Sequence changes in an 88-residue minibinder modelled against the PQQ synthesis protein PqqD

The target was coenzyme PQQ synthesis protein D (PqqD) from Bacillaceae, possibly one domain of a longer protein. PqqD is a small carrier protein that binds the precursor peptide from which the redox cofactor PQQ is made.

Target sequence: METYIRQADLEAIEMEGSWVILNPNDYTVTKLNALGSVCWELLTKEQSVQSLTEQIQKDFEVSSEIVQNDITQFLGELMDAGLITK

The site on the target combined two kinds of surface. One was a set of strands, including Glu11 to Met15, Ser18 to Leu22 and Tyr27 to Leu32, with nonpolar side chains interspersed with charged ones. The other was a helical surface lined by Leu35, Val67, Ile71 and Phe74, with Asp70 and Glu77 adding negative charge.

Starting binder sequence: MTRLERIDRLLRELDDLPRGDPDAERAFRAEFDRVGVPFQRRVPRTLARLTGDPADARRGFDRLSLAEVRRLLEAIRRRRRRAARAAR

This is the structural model for those sequences.
Amino acid sequence: METYIRQADLEAIEMEGSWVILNPNDYTVTKLNALGSVCWELLTKEQSVQSLTEQIQKDFEVSSEIVQNDITQFLGELMDAGLITK
Amino acid sequence: MTRLERIDRLLRELDDLPRGDPDAERAFRAEFDRVGVPFQRRVPRTLARLTGDPADARRGFDRLSLAEVRRLLEAIRRRRRRAARAAR
């Protein structure tokens, strides 16, 4: 089971429950929406697609498969942005 | 003008910006965009579907609040100053 965690060398700013993240390697800025910010906070510790899915399903009536697909795509986007690592 | 000089100028302009003046705010945002501080928006579109609000993918995430802009510019400045000292 693959796990993911925040990259250590980032500048991150939380304001009103939203995260804005600087990747210092290319000086790009990423703003997360409210739900993405929940995931970002959980990624202070190693998380799997399954563990994130379980946390989100506590608040939503959505199938496991739909949430897992959405989380998988989101983590891929964060990996591509250099914001998380395996 | 170096990127650090651009960042310093934007921070000074932001400090001097009249509060509650929408025309001044709009002019500052236009200047922020023109200076070309790199900004990429990565909004998790798939998670936006879970909320049922498609505006999460488009709304507001194209623009930071002025407080967020200030804190971001300060963070970039700190990072670039460290890098410049290390390169000497």

In the starting model, a binder loop spanning residues 38 to 51 ran along target strand residues Tyr27 to Thr30 and on to the helices. Binder helix 4 covered the other strands, with Arg78 and Arg79 facing target Glu11. All structures, and all effects on binding reported here, were computed by a prediction model; none was measured in a laboratory.

The first design carried serine in place of Arg42 and tyrosine in place of Leu64, both in binder loops. The pair was predicted to be harmless, with no clear change from the parent, which was retained. Arg42 had packed on target Thr30 and Ala81; Ser42 instead paired through its backbone with Lys31 and touched Phe74. Tyr64 gave up Val20 but kept Lys31 and added Met15 and Glu16. The pose shifted, and the binder's Arg49 lost its salt bridge with Asp70. The large aromatic ring probably preserved enough contact at position 64 to offset such losses.

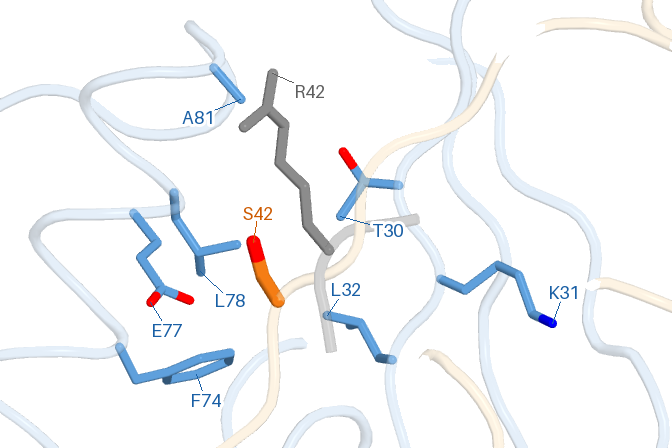
Serine in place of binder Arg42, near target Thr30, Lys31, Phe74 and Ala81, with the old side chain gray, the new one orange and the target's residues blue. Only one of the repeated predictions is pictured each time, with dashes for its possible hydrogen bonds; the text follows the consensus of the predictions, so the two can differ.

The next design had valine in place of Arg45, in a loop, and glutamate in place of Asp56, in helix 3. It was expected to bind about as well as the parent, which stayed in place. Arg45 had only grazed target Glu77, and Asp56 had only grazed Asn33; neither replacement held a steady contact. Pro44 of the binder also lost its packing on Phe74. The small effect probably reflects how little either original side chain contributed.

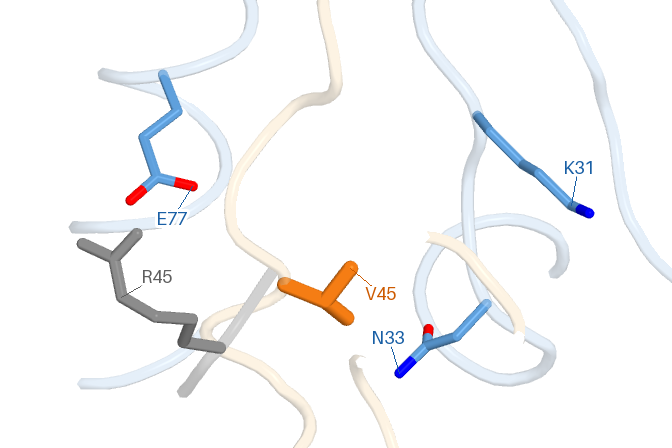
Valine in place of binder Arg45, shown with target Lys31, Asn33 and Glu77.

Tryptophan in place of Arg78, in helix 4, was tested alone. This mutation was predicted to be harmful, and the parent was kept. Arg78 had formed a salt bridge with target Glu11. The model could not place the tryptophan design reliably, so its new contacts are unknown. A likely factor is that tryptophan, being uncharged, cannot replace the ionic partner of Glu11.

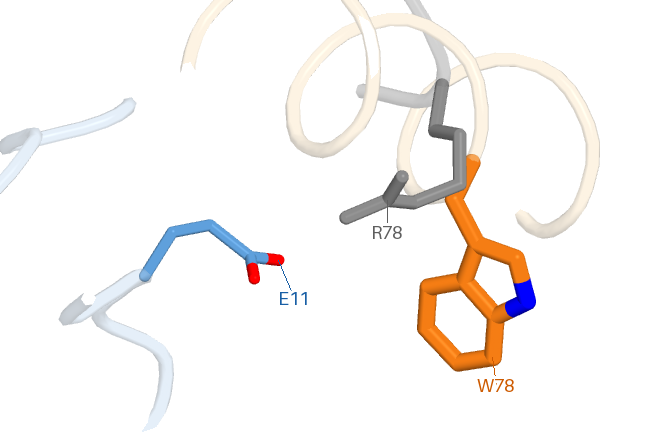
Tryptophan in place of binder Arg78, shown with target Glu11.

Leucine in place of Gly60, in helix 3, was combined with aspartate in place of Glu68, in helix 4. Together they were predicted to be tolerated, at roughly the parent's level, and were not carried forward. Leu60 packed on target Met15, Val20 and Val29, where glycine had made only slight contact with Lys31. Asp68 lost the salt bridge to Lys31 and the packing on Met15 and Val20, touching Ile13 instead. The new nonpolar contacts may have compensated for the lost ones, but the two effects were not separated.

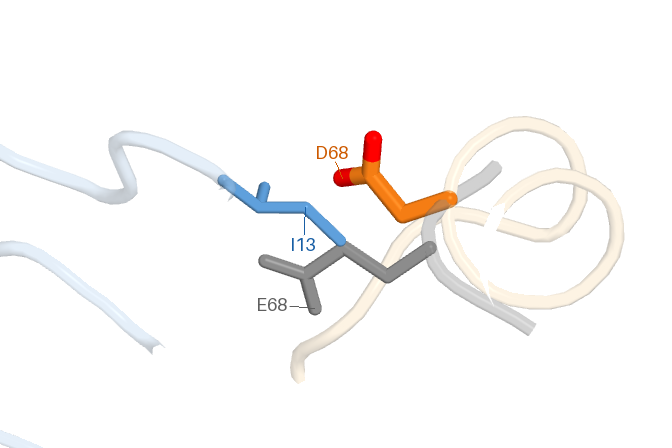
Aspartate in place of binder Glu68, shown with target Ile13 and with the old binder laid onto the new pose.

Aspartate in place of Phe39, in the strand-facing loop, was paired with isoleucine in place of Ala75, in helix 4. The design outperformed the parent in silico and became the new parent. Phe39 had packed on target Val29, whereas Asp39 lay against Tyr27. Ile75 kept alanine's contact with Glu11 and added Ile13, and Pro38 of the binder gained Val29. The larger nonpolar side chain at position 75 plausibly helped by reaching Ile13, but the gain cannot be assigned to either mutation.

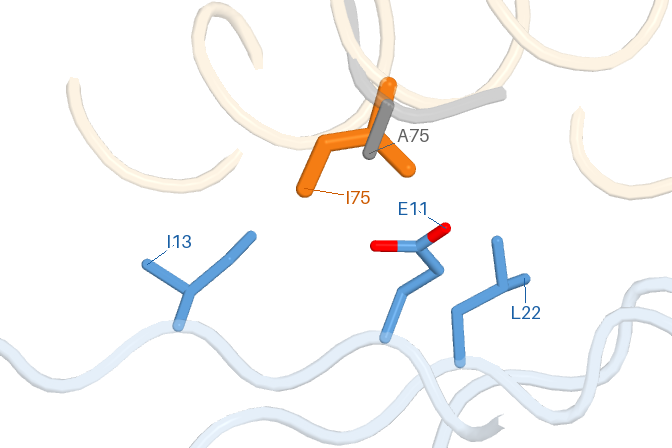
Isoleucine in place of binder Ala75, shown with target Glu11, Ile13 and Leu22.

Isoleucine in place of Val43, in the same loop, left predicted binding essentially unchanged, and the parent stood. Val43 had made no steady contact; Ile43 packed on target Thr30 and Lys31. Elsewhere, Phe61 of the binder lost its contact with Asn33. The mutation adds only one carbon, so a modest exchange of contacts with little net effect is plausible.

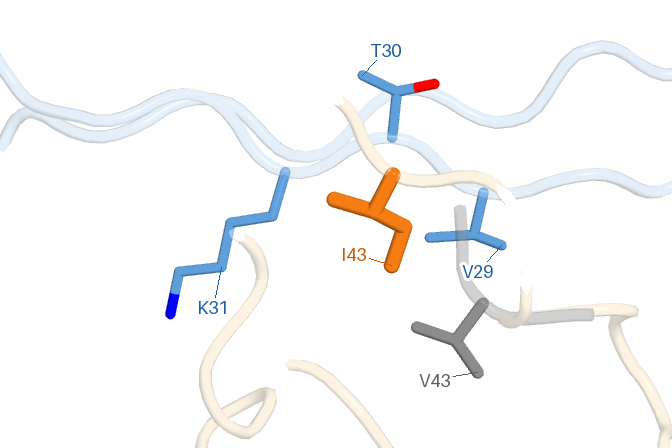
Isoleucine in place of binder Val43, shown with target Val29, Thr30 and Lys31 and with the old binder laid onto the new pose.

Lysine in place of Pro44 and valine in place of Leu50, both in loops, were introduced together. This design was predicted to be severely damaging and was dropped. In the parent, Pro44 lightly touched target Thr30 and Lys31, while Leu50 packed on Leu35. No trustworthy placement was obtained for the pair, so the contacts do not explain the drop. Lysine near target Lys31 could bring like charges together, but the design did not show which mutation was responsible.

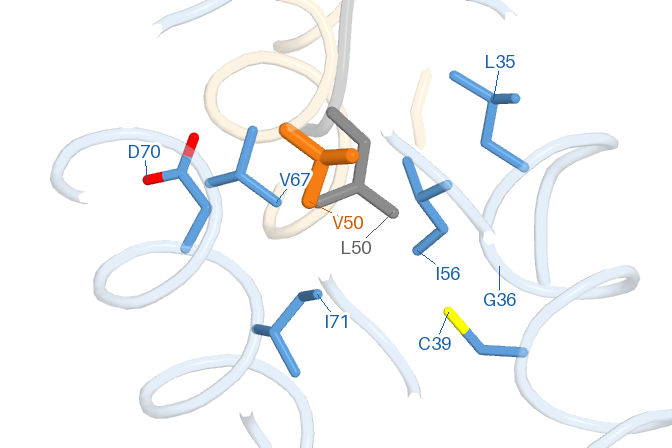
Valine in place of binder Leu50, shown with target Leu35, Val67, Asp70 and Ile71.

Tryptophan in place of Leu50 was then tested alone. It was predicted to be neutral, and the parent remained. Leu50 had packed on target Leu35; Trp50 kept that contact, spread over Ile56, Phe60, Val62, Ile66 and Val67, and formed a hydrogen bond to Asp70. Such a broad aromatic side chain suits a nonpolar surface, yet the extra contacts brought no predicted gain, and the model offers no clear reason why.

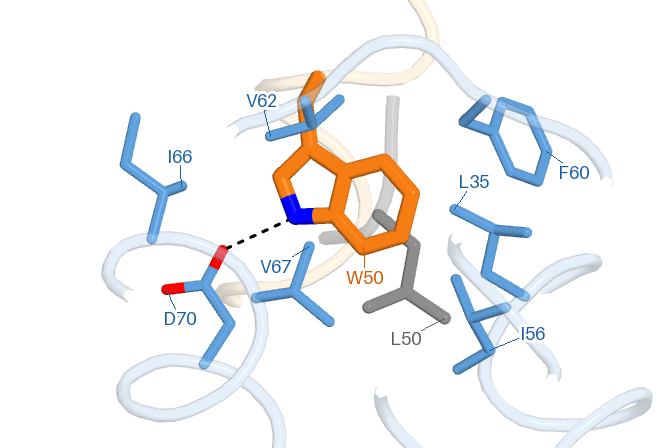
Tryptophan in place of binder Leu50, shown with target Leu35, Phe60, Val62, Val67 and Asp70 and with the old binder laid onto the new pose.

Isoleucine in place of Pro38, at the start of the strand-facing loop, was the only change in the following design. It was predicted to bind better and replaced the parent. Pro38 had packed on target Tyr27 and Val29; Ile38 kept only Val29. Arg3 of the binder took up contact with Tyr27, and Asp56 gained packing on Ala34 and a hydrogen bond to its backbone, while Phe61, Leu64 and Ala67 each lost a contact. Isoleucine is generally at ease in extended segments, which may have helped beside a target strand, though the direct contacts alone do not account for the gain.

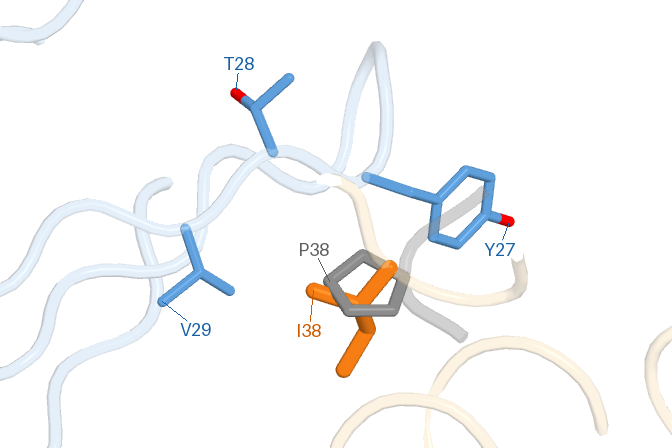
Isoleucine in place of binder Pro38, shown with target Tyr27, Thr28 and Val29.

Arginine in place of Asp39 was combined with phenylalanine in place of Leu47, farther along the loop. The pair was predicted to be advantageous, and the design became the parent. Arg39 preserved the backbone pairing with target Tyr27 and Val29 and added packing on Thr28. Phe47 kept leucine's contacts with Leu35, Asp70, Ile71 and Phe74 and gained Gly36. The larger aromatic side chain probably suited this largely nonpolar pocket, but the two contributions remain unresolved.

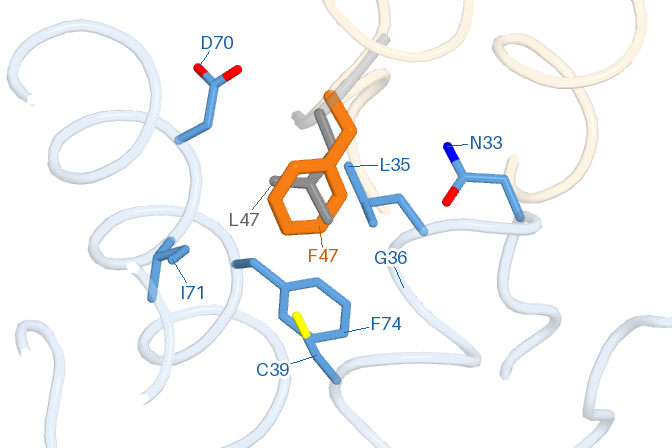
Phenylalanine in place of binder Leu47, shown with target Leu35, Gly36, Asp70, Ile71 and Phe74.

Serine in place of Leu64 was examined by itself. The design was expected to be a much weaker binder, so the parent was unchanged. Leu64 had packed on target Lys31, which Ser64 scarcely reached. The pose also shifted: Pro44, Asp56 and Arg59 of the binder lost contacts with Glu77, Ala34 and Ser18, respectively. The small polar side chain probably left too little contact surface at this position.

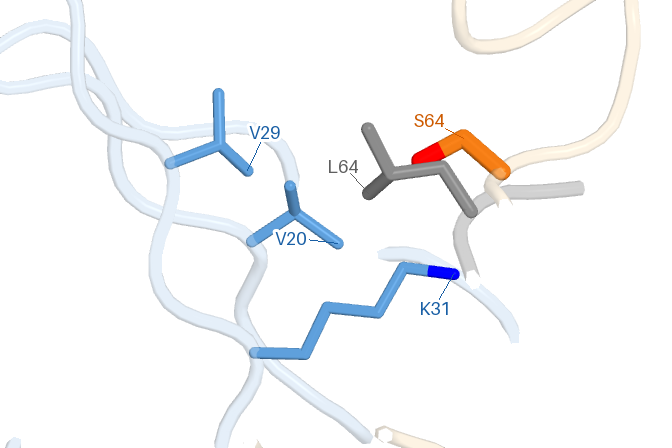
Serine in place of binder Leu64, shown with target Val20, Val29 and Lys31.

Serine in place of Thr46 and aspartate in place of Leu64 followed as a pair. They underperformed the parent by a wide margin in silico and were not kept. Ser46 retained threonine's contacts with target Asn33 and Phe74 and added hydrogen bonds to Glu77 and the backbone of Phe74. Asp64 exchanged packing on Lys31 for a salt bridge. Arg41 of the binder, however, lost its backbone pairing with Val29 and its packing on Thr28 and Ala81. Loss of the nonpolar side chain at position 64 may have contributed, as the new charge pairing did not rescue the design.

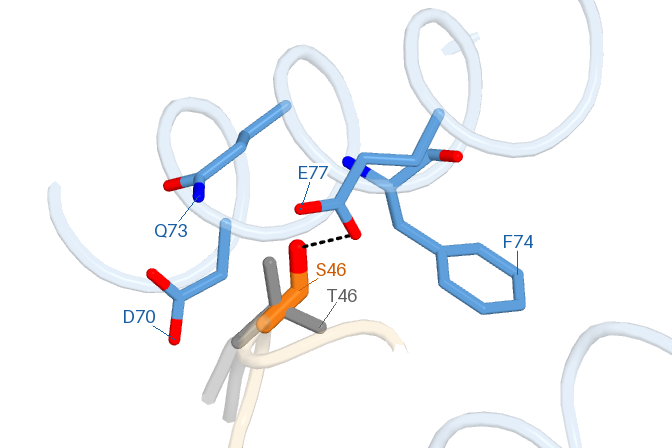
Serine in place of binder Thr46, shown with target Asp70, Gln73, Phe74 and Glu77.

Proline in place of Ile38 was joined to serine in place of Arg39. This combination was predicted to be strongly harmful, and the parent was retained. Pro38 still packed on target Val29. Ser39 kept its backbone pairing with Tyr27 and bonded to the backbone of Asp26, but lost the pairing with Val29 and the packing on Thr28. Serine's short side chain may be unable to replace arginine's reach, although the share due to proline is unknown.

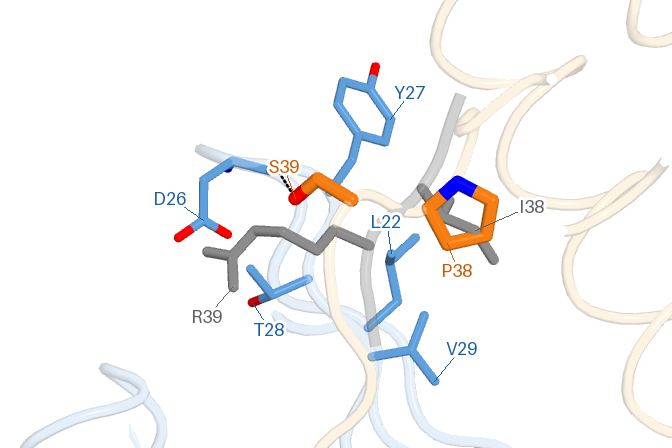
Proline in place of binder Ile38 and serine in place of Arg39, shown with target Asp26, Tyr27, Thr28 and Val29.

Serine in place of Arg39 appeared again, now with isoleucine in place of Arg49, another loop residue. The design was predicted to bind worse than the parent, which stayed. Here Ser39 kept both backbone pairings, with target Tyr27 and Val29, but lost Thr28. Arg49 had only brushed Ile66, and Ile49 made no steady contact. Phe47 of the binder also lost Ile71. The shorter side chain at position 39 is again a plausible contributor, not an isolated cause.

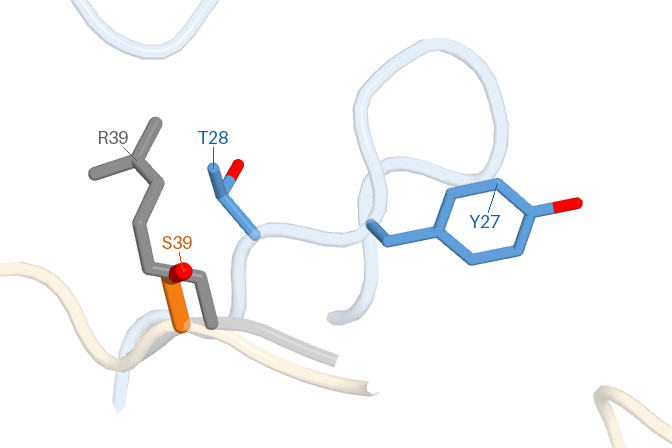
Serine in place of binder Arg39, shown with target Tyr27 and Thr28.

Valine in place of Leu50 was paired with glutamate in place of Arg80, in helix 4. The two were predicted to be tolerated, with no meaningful difference from the parent, which was kept. Val50 held target Leu35 and Val62 and added Phe60 and Val67. Glu80 preserved the hydrogen bond to Tyr27 that Arg80 had made. Valine is smaller than leucine but still nonpolar, which probably suited this patch.

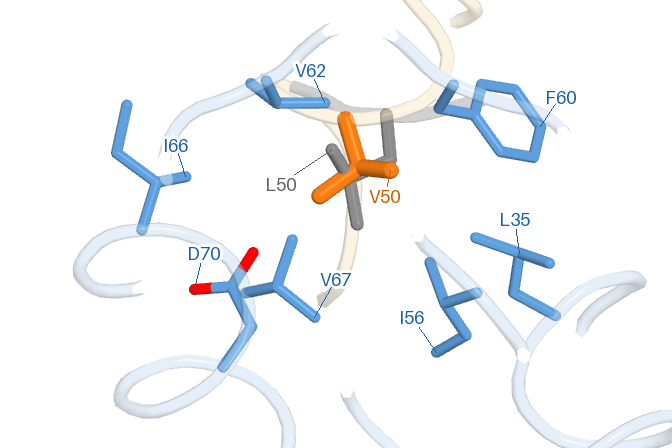
Valine in place of binder Leu50, shown with target Leu35, Phe60, Val62 and Val67.

Glutamine in place of Arg39 and threonine in place of Phe47 were tested together. The design was predicted to bind far worse, leaving the parent in place. Gln39 paired through its backbone with target Val29 and Lys31, losing Tyr27 and Thr28. Thr47 gave up all five of phenylalanine's packing partners, Leu35, Gly36, Asp70, Ile71 and Phe74, for a hydrogen bond to Asn33. The pose shifted as well. Replacing a large aromatic side chain with a small polar one probably removed important nonpolar contact.

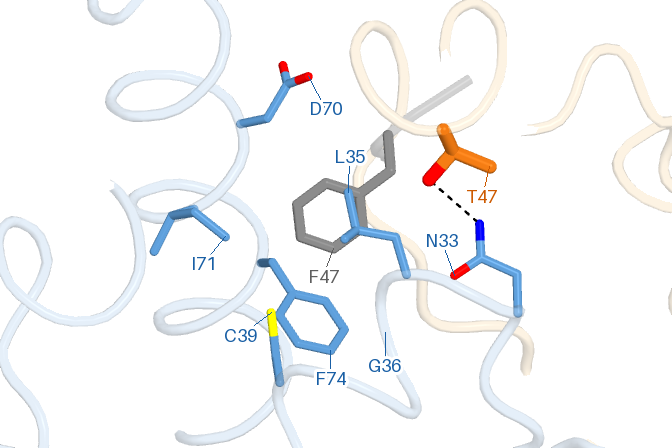
Threonine in place of binder Phe47, shown with target Asn33, Leu35, Ile71 and Phe74.

The best design overall therefore combined isoleucine in place of Pro38, arginine in place of Phe39, phenylalanine in place of Leu47 and isoleucine in place of Ala75. It was predicted to bind far better than the starting design, with a confidently modelled interface.

Best binder sequence: MTRLERIDRLLRELDDLPRGDPDAERAFRAEFDRVGVIRQRRVPRTFARLTGDPADARRGFDRLSLAEVRRLLEIIRRRRRRAARAAR

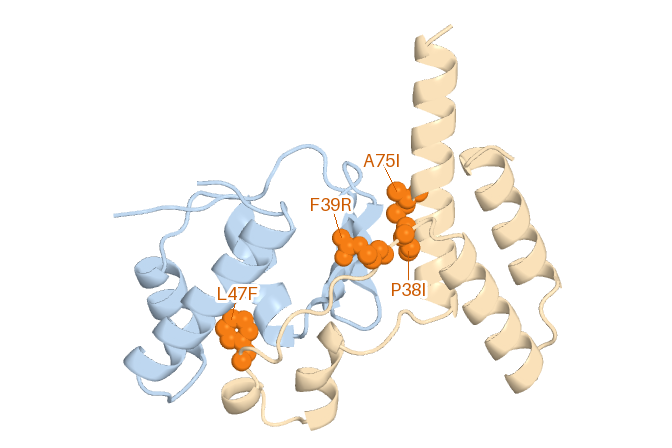
The whole final complex, with the target pale blue, the binder pale orange and the side chains that differ from the start shown as orange spheres.

Taken together, the predictions favored a binder that paired along the target's Tyr27 to Val29 strand while filling the nonpolar surface beside it. At position 38, isoleucine was preferred to proline. At position 39, arginine was in the best design, while serine and glutamine appeared only in weaker ones, always alongside another mutation. At position 47, a large nonpolar side chain, especially phenylalanine, was favored against Leu35, Ile71 and Phe74; threonine is best avoided, though it was tested only in a pair. Position 50 accepted leucine, tryptophan or valine, provided its neighbors were suitable, and lysine at position 44 remains suspect. Position 64 called for bulk: leucine served well and tyrosine was tolerated in a pair, whereas serine alone was strongly unfavorable and aspartate fared badly in combination. On helix 4, the predictions favored keeping Arg78 opposite the target's Glu11, with isoleucine at position 75 a reasonable but unisolated choice. More contacts did not always mean better predicted binding, so any new contact should be weighed against what the rest of the interface loses.